# Minibinder design against a DUF2384 domain-containing protein

The target was a DUF2384 domain-containing protein from an Actinomycetes bacterium, or possibly one domain of it.

Target sequence: MVRKGQVVSARTAAAVSKAALRASEYLGLKQKEFAQIVGVSPTKVSHLWAADYQLNSSIKSERENSILFIRLFKSLDAVLSDKEAARVWLRGENTALGDSPFNLIQSIEGLVHVVNYLESQQRQMDQ

Starting binder sequence: MEKKNEKQPANSTEVIVDAIDEFAPEIKKNGKVDDKTSLHFIIFLIDFVFLLEELLDGDDDADEEAEEKLEKFRRRFARFLRRLRRRRRR

Computed backbone of the complex, before any changes:
Amino acid sequence: MVRKGQVVSARTAAAVSKAALRASEYLGLKQKEFAQIVGVSPTKVSHLWAADYQLNSSIKSERENSILFIRLFKSLDAVLSDKEAARVWLRGENTALGDSPFNLIQSIEGLVHVVNYLESQQRQMDQ
Amino acid sequence: MEKKNEKQPANSTEVIVDAIDEFAPEIKKNGKVDDKTSLHFIIFLIDFVFLLEELLDGDDDADEEAEEKLEKFRRRFARFLRRLRRRRRR
Repeated sequence: MVRKGQVVSARTAAAVSKAALRASEYLGLKQKEFAQIVGVSPTKVSHLWAADYQLNSSIKSERENSILFIRLFKSLDAVLSDKEAARVWLRGENTALGDSPFNLIQSIEGLVHVVNYLESQQRQMDQ
Repeated sequence: MEKKNEKQPANSTEVIVDAIDEFAPEIKKNGKVDDKTSLHFIIFLIDFVFLLEELLDGDDDADEEAEEKLEKFRRRFARFLRRLRRRRRR
């Protein structure tokens, strides 16, 4: 019986919530946009913003989307390193992706696609 | 007195969480923390998430290597917070 996993999972959920929320604010996302990306209801986002409510790690979609979003943020920072450039990039048309990253990340499939793209770009820069 | 006054401060996760909870409101409250400081704080949060994910992914929670990574992170984060507190005092 793995009770230690439940304690670590609760702490992970708290850390994920804080990281995702702060990253969204840094990228200039509105509350509704953040809610759509991580798959959280508007009511829950209002609570996150007001009371530091934690995302529930037991809800698979919330955790997966939030982890993908912070992976996106970390890779985007590694590639651009500039706040305004990151904000412009997020909403601008990207010919390699065939859409704006902002539009793509509205779905889990698009979010995964953008994350893979950015991590690939980061790896090419490290060479 | 028992030498386990604190149940092993070596639980780096709890120390890190407490520090995050103490500092996050100060960043939000000030509103004027520069972009680099905000970015560094977010990156620290993200790195912490990935360390916790490693602990969840592994079935052995007593991994000495994972604990060493958390302690290194805790020291870096503490240094970051001390530098920020110094700048605000000046």

All structures and all effects of sequence changes described here were predicted computationally, not measured.

## Step 1: I27L

I27L left predicted affinity essentially unchanged. Ile27, on the binder's first helix, had no consistent contact with the target, whereas leucine lay against target Arg22. The added contact brought no evident benefit, and the starting design remained the parent sequence.

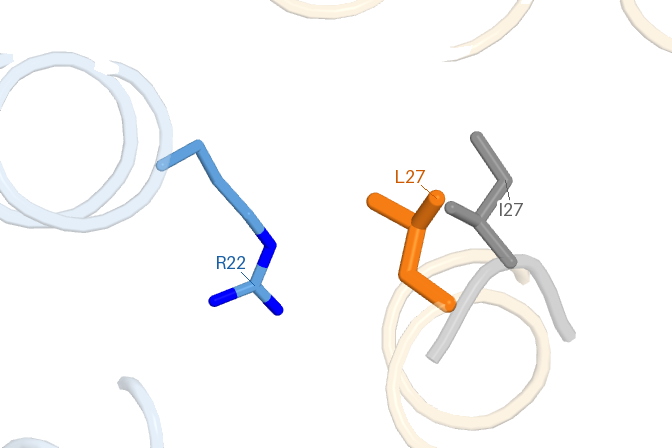
I27L beside target Arg22, with the old side chain in gray, the new one in orange and target residues in blue. Here and below, any dashes link polar atoms that lie close in one sampled model; the discussion ignores those that don't recur across predictions.

## Step 2: F50H

F50H was predicted to be severely damaging. Phe50, on the binder's second helix, had rested against target Arg71, but with histidine the complex could not be modelled reliably. The smaller, more polar ring may have been a poor substitute against arginine's long side chain. Phenylalanine stayed.

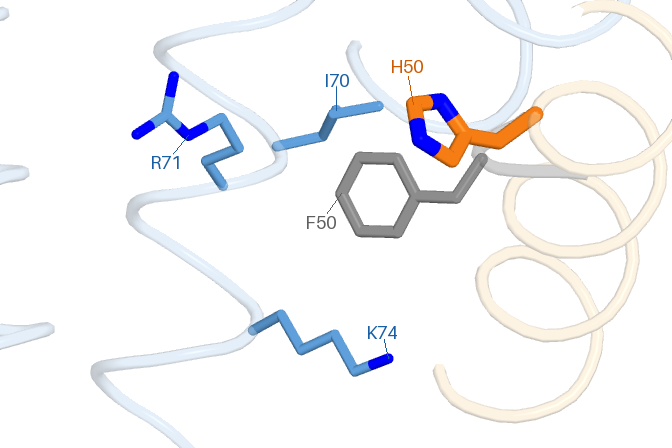
F50H laid onto the parent's pose, with target Ile70, Arg71 and Lys74.

## Step 3: L56M

L56M came out level in the prediction and was not adopted. Leu56, late in the second helix, contacted target Val8, Ser9 and Thr12. Methionine kept Val8 and Ser9 but let go of Thr12, suggesting that leucine's exact shape mattered little here.

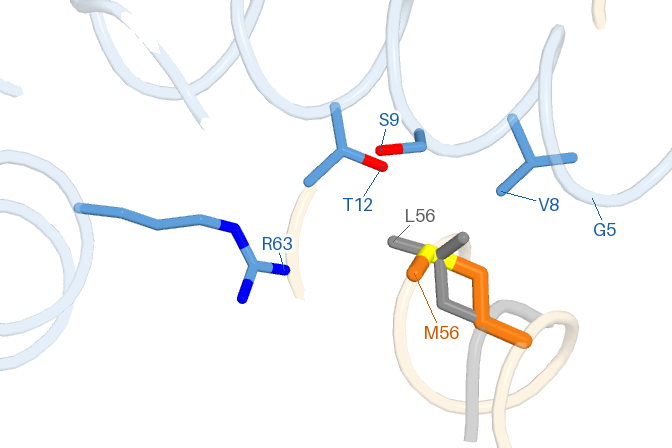
L56M with target Gly5, Val8, Ser9, Thr12 and Arg63.

## Step 4: I42E

I42E was predicted to be tolerated, without any gain. Ile42, on the second helix, had nestled among target Arg22, Ala23, Tyr26 and Phe73. Glutamate instead formed a salt bridge with Arg22, and the binder docked differently. The tie therefore did not show that a charge fitted the original hydrophobic site. Isoleucine was retained.

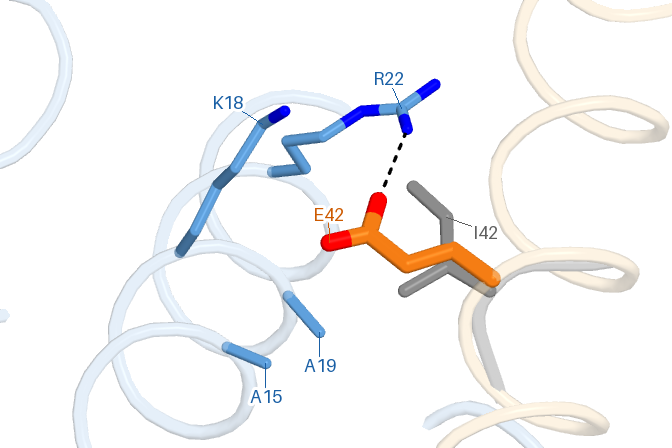
I42E with the old binder laid onto the new pose, showing target Ala15, Lys18, Ala19 and Arg22.

## Step 5: F50V

Predicted affinity decreased sharply with F50V, which was discarded. As with histidine, no dependable binding arrangement emerged. Valine is hydrophobic but short, and probably could not cover target Arg71 as the phenyl ring had. Nonpolar character alone was not enough in this parent sequence.

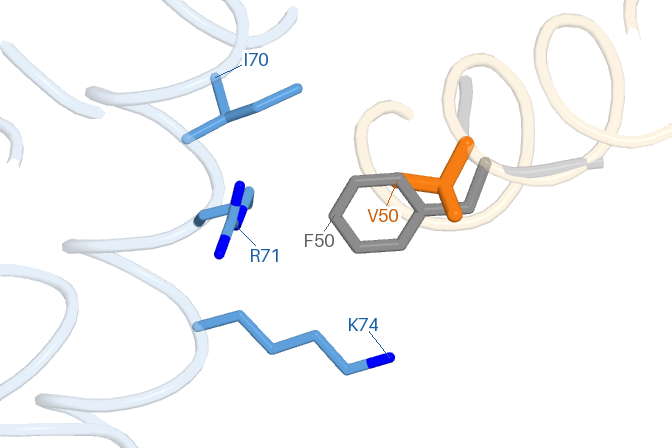
F50V laid onto the parent's pose, with target Ile70, Arg71 and Lys74.

## Step 6: E53L

E53L was predicted to strengthen binding and became the parent sequence. Glu53, on the second helix, had formed a salt bridge with target Arg63; leucine gave that up and settled against target Thr12. An ion pair pays for displacing water from its charges, so covering the threonine with a nonpolar side chain was plausibly the better bargain.

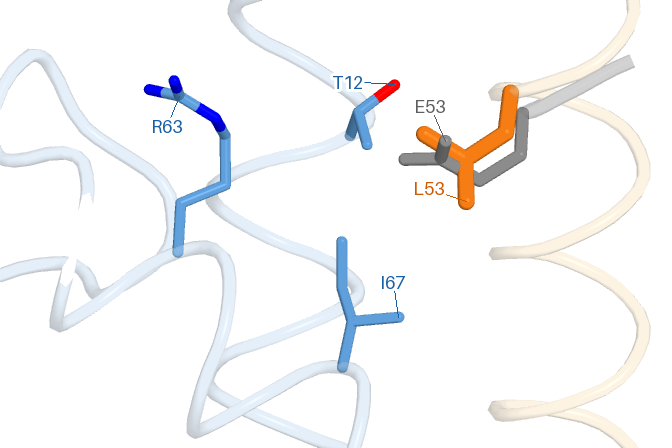
E53L with target Thr12, Arg63 and Ile67.

## Step 7: I46F

The predicted effect of I46F was strongly negative. Ile46, midway along the second helix, had fitted against target Ile70, Phe73 and Lys74, and the variant gave no trustworthy complex. A rigid aromatic ring was probably too bulky for this spot between helices. Isoleucine was kept.

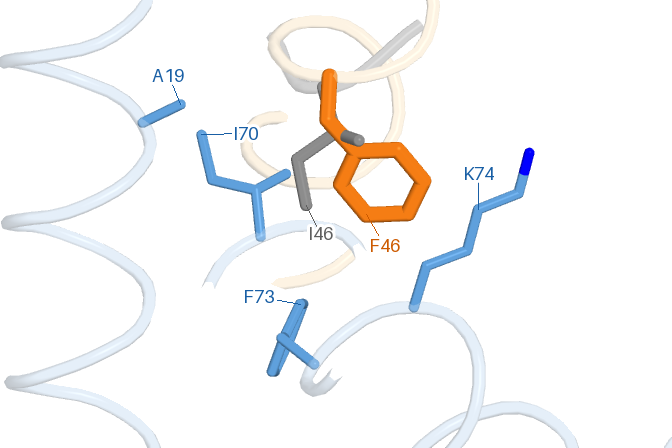
I46F with target Ala19, Ile70, Phe73 and Lys74.

## Step 8: K28R

K28R made no appreciable difference to the prediction and was set aside. Lys28, on the first helix, touched target Arg22 and hydrogen-bonded to the backbone of target Trp49. Arginine exchanged that hydrogen bond for a salt bridge with target Asp52, but put its positive charge close to Arg22. The gain and the costs may have cancelled.

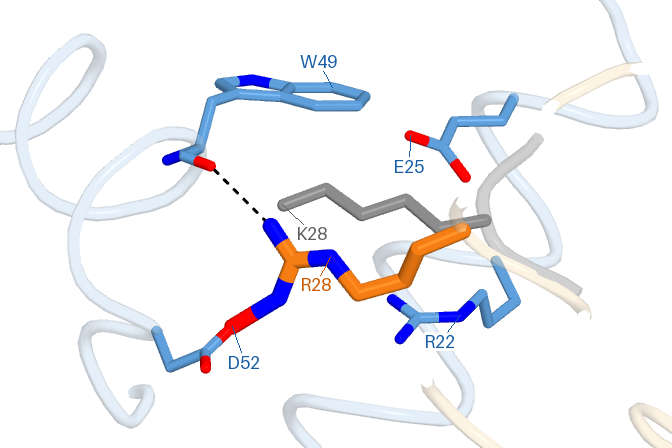
K28R with target Arg22, Glu25, Trp49 and Asp52.

## Step 9: I20V

I20V came out behind in the prediction, so isoleucine stayed. Either residue at this first-helix position lay against target Lys18, and the contacts did not explain the decline. Being one carbon shorter, valine may have covered the lysine less well; it is also less favorable in a helix.

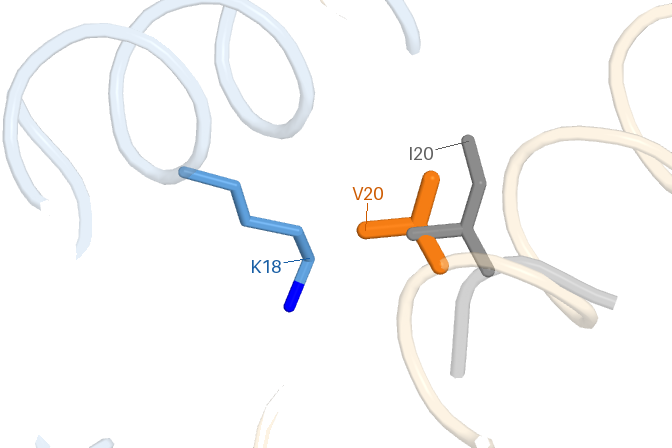
I20V with target Lys18.

## Step 10: K28A/I42W/L45V

K28A/I42W/L45V was predicted to weaken binding greatly and was dropped. No convincing complex remained to inspect. Alanine removed the side chain that had reached target Arg22 and Trp49, tryptophan put a large ring where Ile42 had met target Ala23, Tyr26 and Phe73, and valine shortened Leu45, which had covered target Lys18 and Ala19. Crowding and lost packing were both plausible, but the blame could not be apportioned.

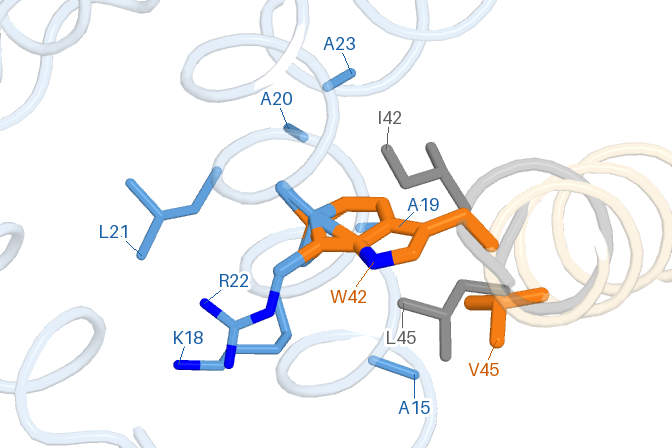
I42W and L45V with target Ala15 and Lys18 through Ala23.

## Step 11: A24D/S38E/L56E

Predicted affinity increased with A24D/S38E/L56E, which became the parent sequence, with Leu53 carried along. On the first helix, Ala24 had offered only a backbone hydrogen bond to target Arg22; aspartate lay against target Lys18 and formed salt bridges with it and Arg22. Ser38, early in the second helix, had merely grazed target Tyr26, whereas glutamate leaned on that ring and paired with target Lys83.

Glu56 kept leucine's contact with target Val8 and hydrogen-bonded to target Thr12 and the backbone of Ser9. Elsewhere, binder Leu45 gained target Arg22, binder Leu52 and Leu55 lost Val8, and binder Asp63 lost its salt bridge with target Lys4. Acidic side chains seemed to suit the basic and polar borders of the site, although no replacement could be credited individually.

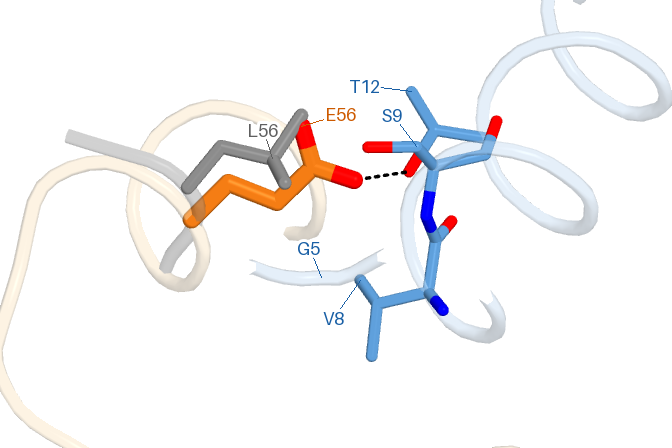
L56E with target Gly5, Val8, Ser9 and Thr12.

## Step 12: I27L/K28R/F50E

I27L/K28R/F50E was predicted to be neutral and was not carried forward. Leu27 lost isoleucine's faint touch on target Arg22, while Arg28, like lysine, sat against that similarly charged residue. Phe50 had by now been contacting target Ile70 and Arg71; glutamate formed a salt bridge with target Lys74 instead.

The ring was thus dispensable in this setting. The ion pair may have supplied compensation that histidine and valine could not, but the parent sequence and accompanying replacements also differed.

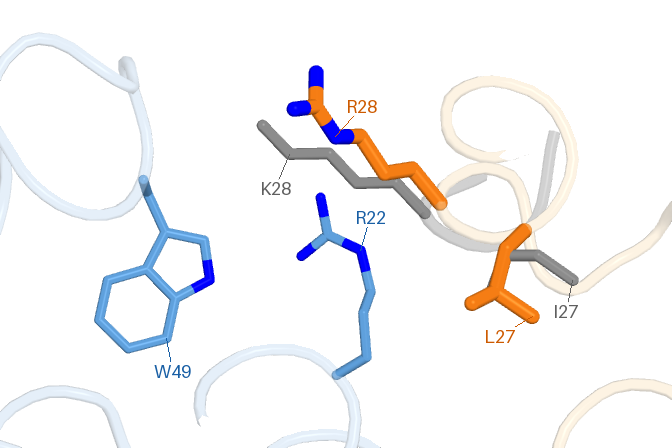
K28R and I27L with target Arg22 and Trp49.

## Step 13: E38G/V49I/L52F

E38G/V49I/L52F, all on the second helix, had a negative predicted effect and was discarded. Glycine, which also tends to destabilize helices, gave up Glu38's contacts with target Tyr26 and Lys83. Ile49 kept target Val16 and Ile70 but lost Ala15, while Phe52 reached target Val8 as well as Thr12.

Binder Asp18 and Asp21 now paired with target Arg11, and binder Phe50 touched target Lys74. However, binder Thr13 left Arg11, binder Ile20 left target Lys18, and the salt bridge from binder Asp24 to Lys18 broke. Lost contacts or the larger side chains could have been responsible.

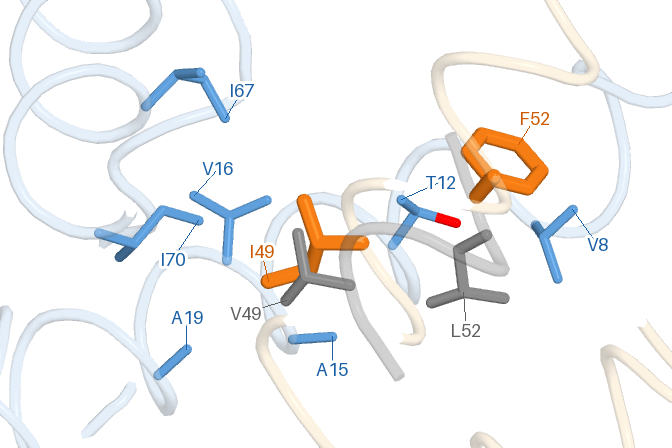
V49I and L52F with target Val8, Thr12, Ala15, Val16, Ala19, Ile67 and Ile70.

## Step 14: I27R/D35E/I46T

I27R/D35E/I46T lowered predicted affinity and was not kept. Arg27 paired with target Glu25 but brought positive charge near target Arg22. Glu35, early in the second helix, still touched target Lys83 but lacked aspartate's salt bridge. Thr46 preserved contact with target Ile70, Phe73 and Lys74, though with a smaller, more polar side chain.

Binder Glu56 gained a salt bridge with target Arg63, while binder Asp24 no longer lay against target Lys18 and binder Lys28 moved off Arg22. Any of the replacements might have contributed.

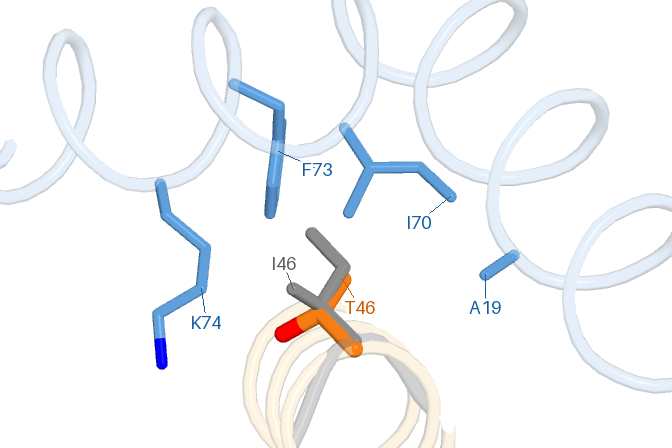
I46T with target Ala19, Ile70, Phe73 and Lys74.

## Step 15: D35F/E38D/D60E

D35F/E38D/D60E fell behind in the prediction, leaving the parent sequence in place. Phe35 touched target Lys83 but could not pair with its charge. The shorter Asp38 left target Tyr26 and Lys83 for a salt bridge with target Arg22, which binder Phe41 also now contacted. Loop position 60 had no lasting target contact with either residue. Leaving Lys83 without its acidic partners was a plausible cause, though not an isolated one.

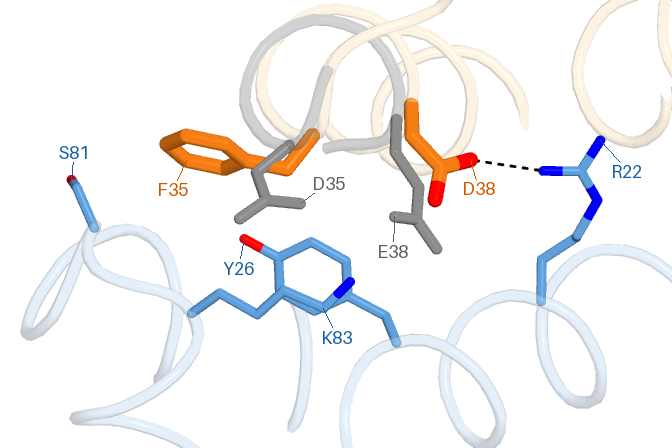
D35F and E38D with target Arg22, Tyr26, Ser81 and Lys83.

## Step 16: I43L

I43L was predicted to be tolerated but offered no advantage, so it was not adopted. Ile43, on the second helix, contacted target Phe73, Lys74 and Asp77, whereas leucine kept only Phe73. The contacts with the charged residues apparently contributed little.

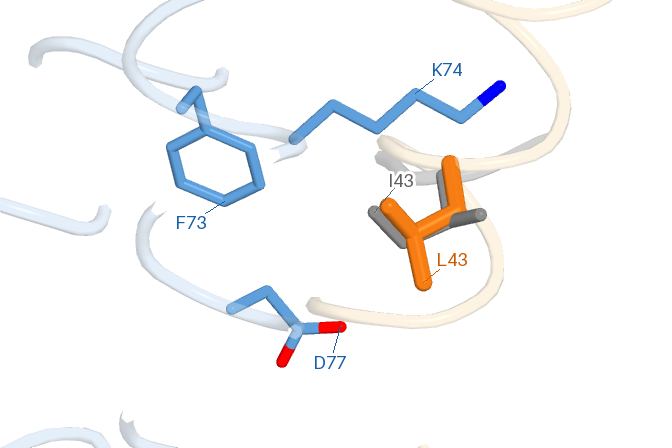
I43L with target Phe73, Lys74 and Asp77.

## Step 17: I42V

Predicted affinity held steady with I42V, and isoleucine was retained. Valine still met target Arg22, Ala23 and Phe73 but no longer reached Tyr26, and binder Glu56 lost touch with target Val8. A slightly smaller branched side chain seemed sufficient to preserve the central packing.

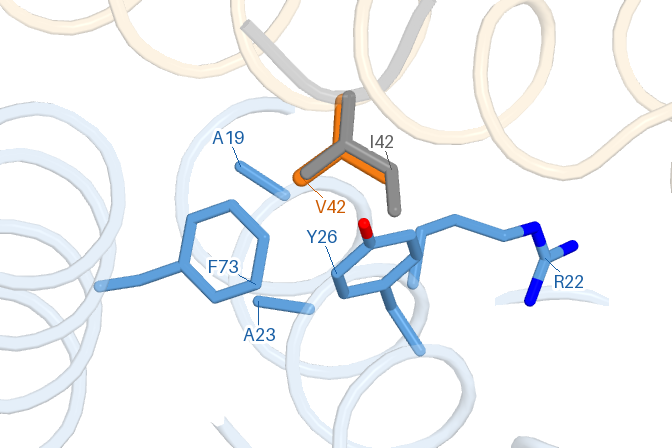
I42V with target Ala19, Arg22, Ala23, Tyr26 and Phe73.

## Step 18: E68R

E68R had no clear predicted effect and was left out. Neither glutamate nor arginine at this third-helix position engaged the target consistently, which probably explained why reversing the charge mattered so little.

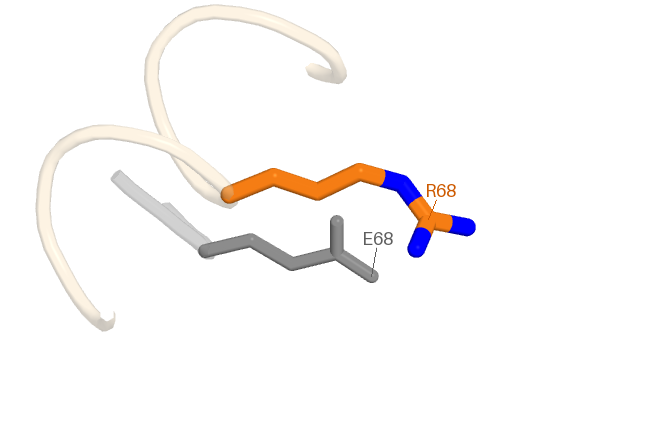
E68R, with no target residue close enough to be drawn.

## Step 19: K28R/I43R/R76K

K28R/I43R/R76K tied with the parent sequence in the prediction and did not displace it. Arg28 stayed beside target Arg22 and also reached target Trp49, hydrogen-bonding to its backbone. Arg43 traded isoleucine's packing on target Phe73, Lys74 and Asp77 for a salt bridge with Asp77, while binder Asp47 lost its pairing with Lys74. Position 76, on the third helix, made no stable target contact before or after. Gains and losses apparently balanced.

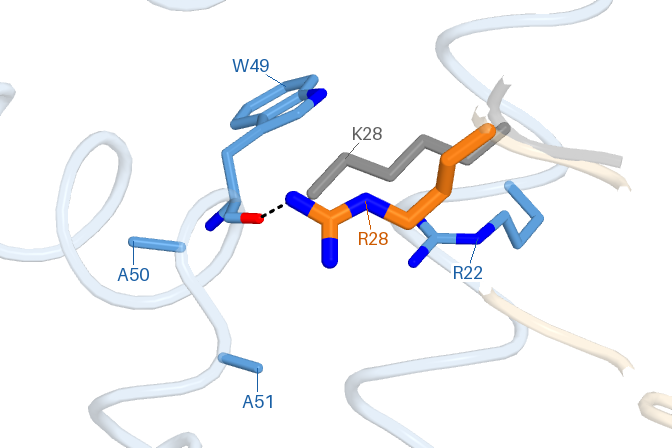
K28R with target Arg22, Trp49, Ala50 and Ala51.

## The best design and what the target wants

The best design was the step 11 sequence, carrying A24D/S38E/E53L/L56E. It came out far ahead of the starting binder in the prediction, with a confidently modelled interface.

Final binder sequence: MEKKNEKQPANSTEVIVDAIDEFDPEIKKNGKVDDKTELHFIIFLIDFVFLLLELEDGDDDADEEAEEKLEKFRRRFARFLRRLRRRRRR

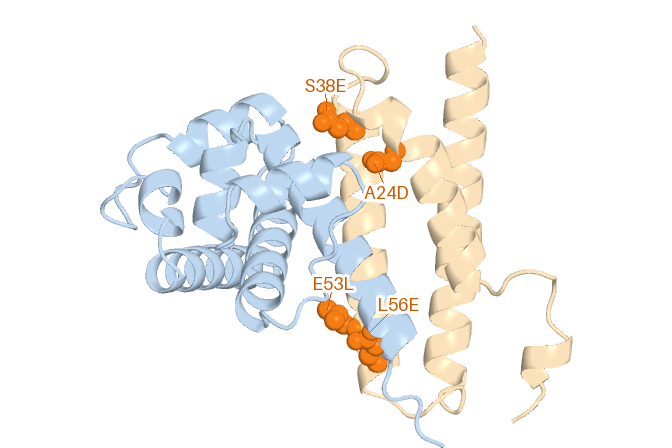
The final complex, with the target in pale blue, the binder in pale orange and side chains that differ from the start as orange spheres.

The predictions favored a hydrophobic stripe along the binder's second helix. Leu39, Ile42, Ile43 and Ile46 gathered around target Phe73; Leu45, Phe48 and Val49 covered the target helix from Ala15 to Arg22; and Leu52 and Leu53 met target Thr12. Leucine at 53, which also reached target Ile67 in the final model, was the only improvement isolated to one replacement. Position 46 did best with isoleucine, and position 20 preferred isoleucine to valine against target Lys18. Position 50 favored phenylalanine against target Ile70 and Arg71, although glutamate paired with target Lys74 was tolerated in one combination.

Around that stripe, the predictions favored acidic binder residues: Asp21 and Asp24 facing target Lys18, with Asp24 also reaching Arg22; Asp35 and Glu38 facing target Lys83; and Glu56 hydrogen-bonding to target Ser9 and Thr12. Support for these came from the modelled contacts and from combined replacements. Binder positions 27, 28, 43 and 68 offered latitude but no gain in the replacements that were tolerated.

The predictions argued against an aromatic ring at 46, histidine or valine at 50, and shortening Ile20. Less certainly, they disfavored tryptophan at 42 and removing the acidic partners of target Lys83. An additional salt bridge was not in itself enough to raise predicted affinity.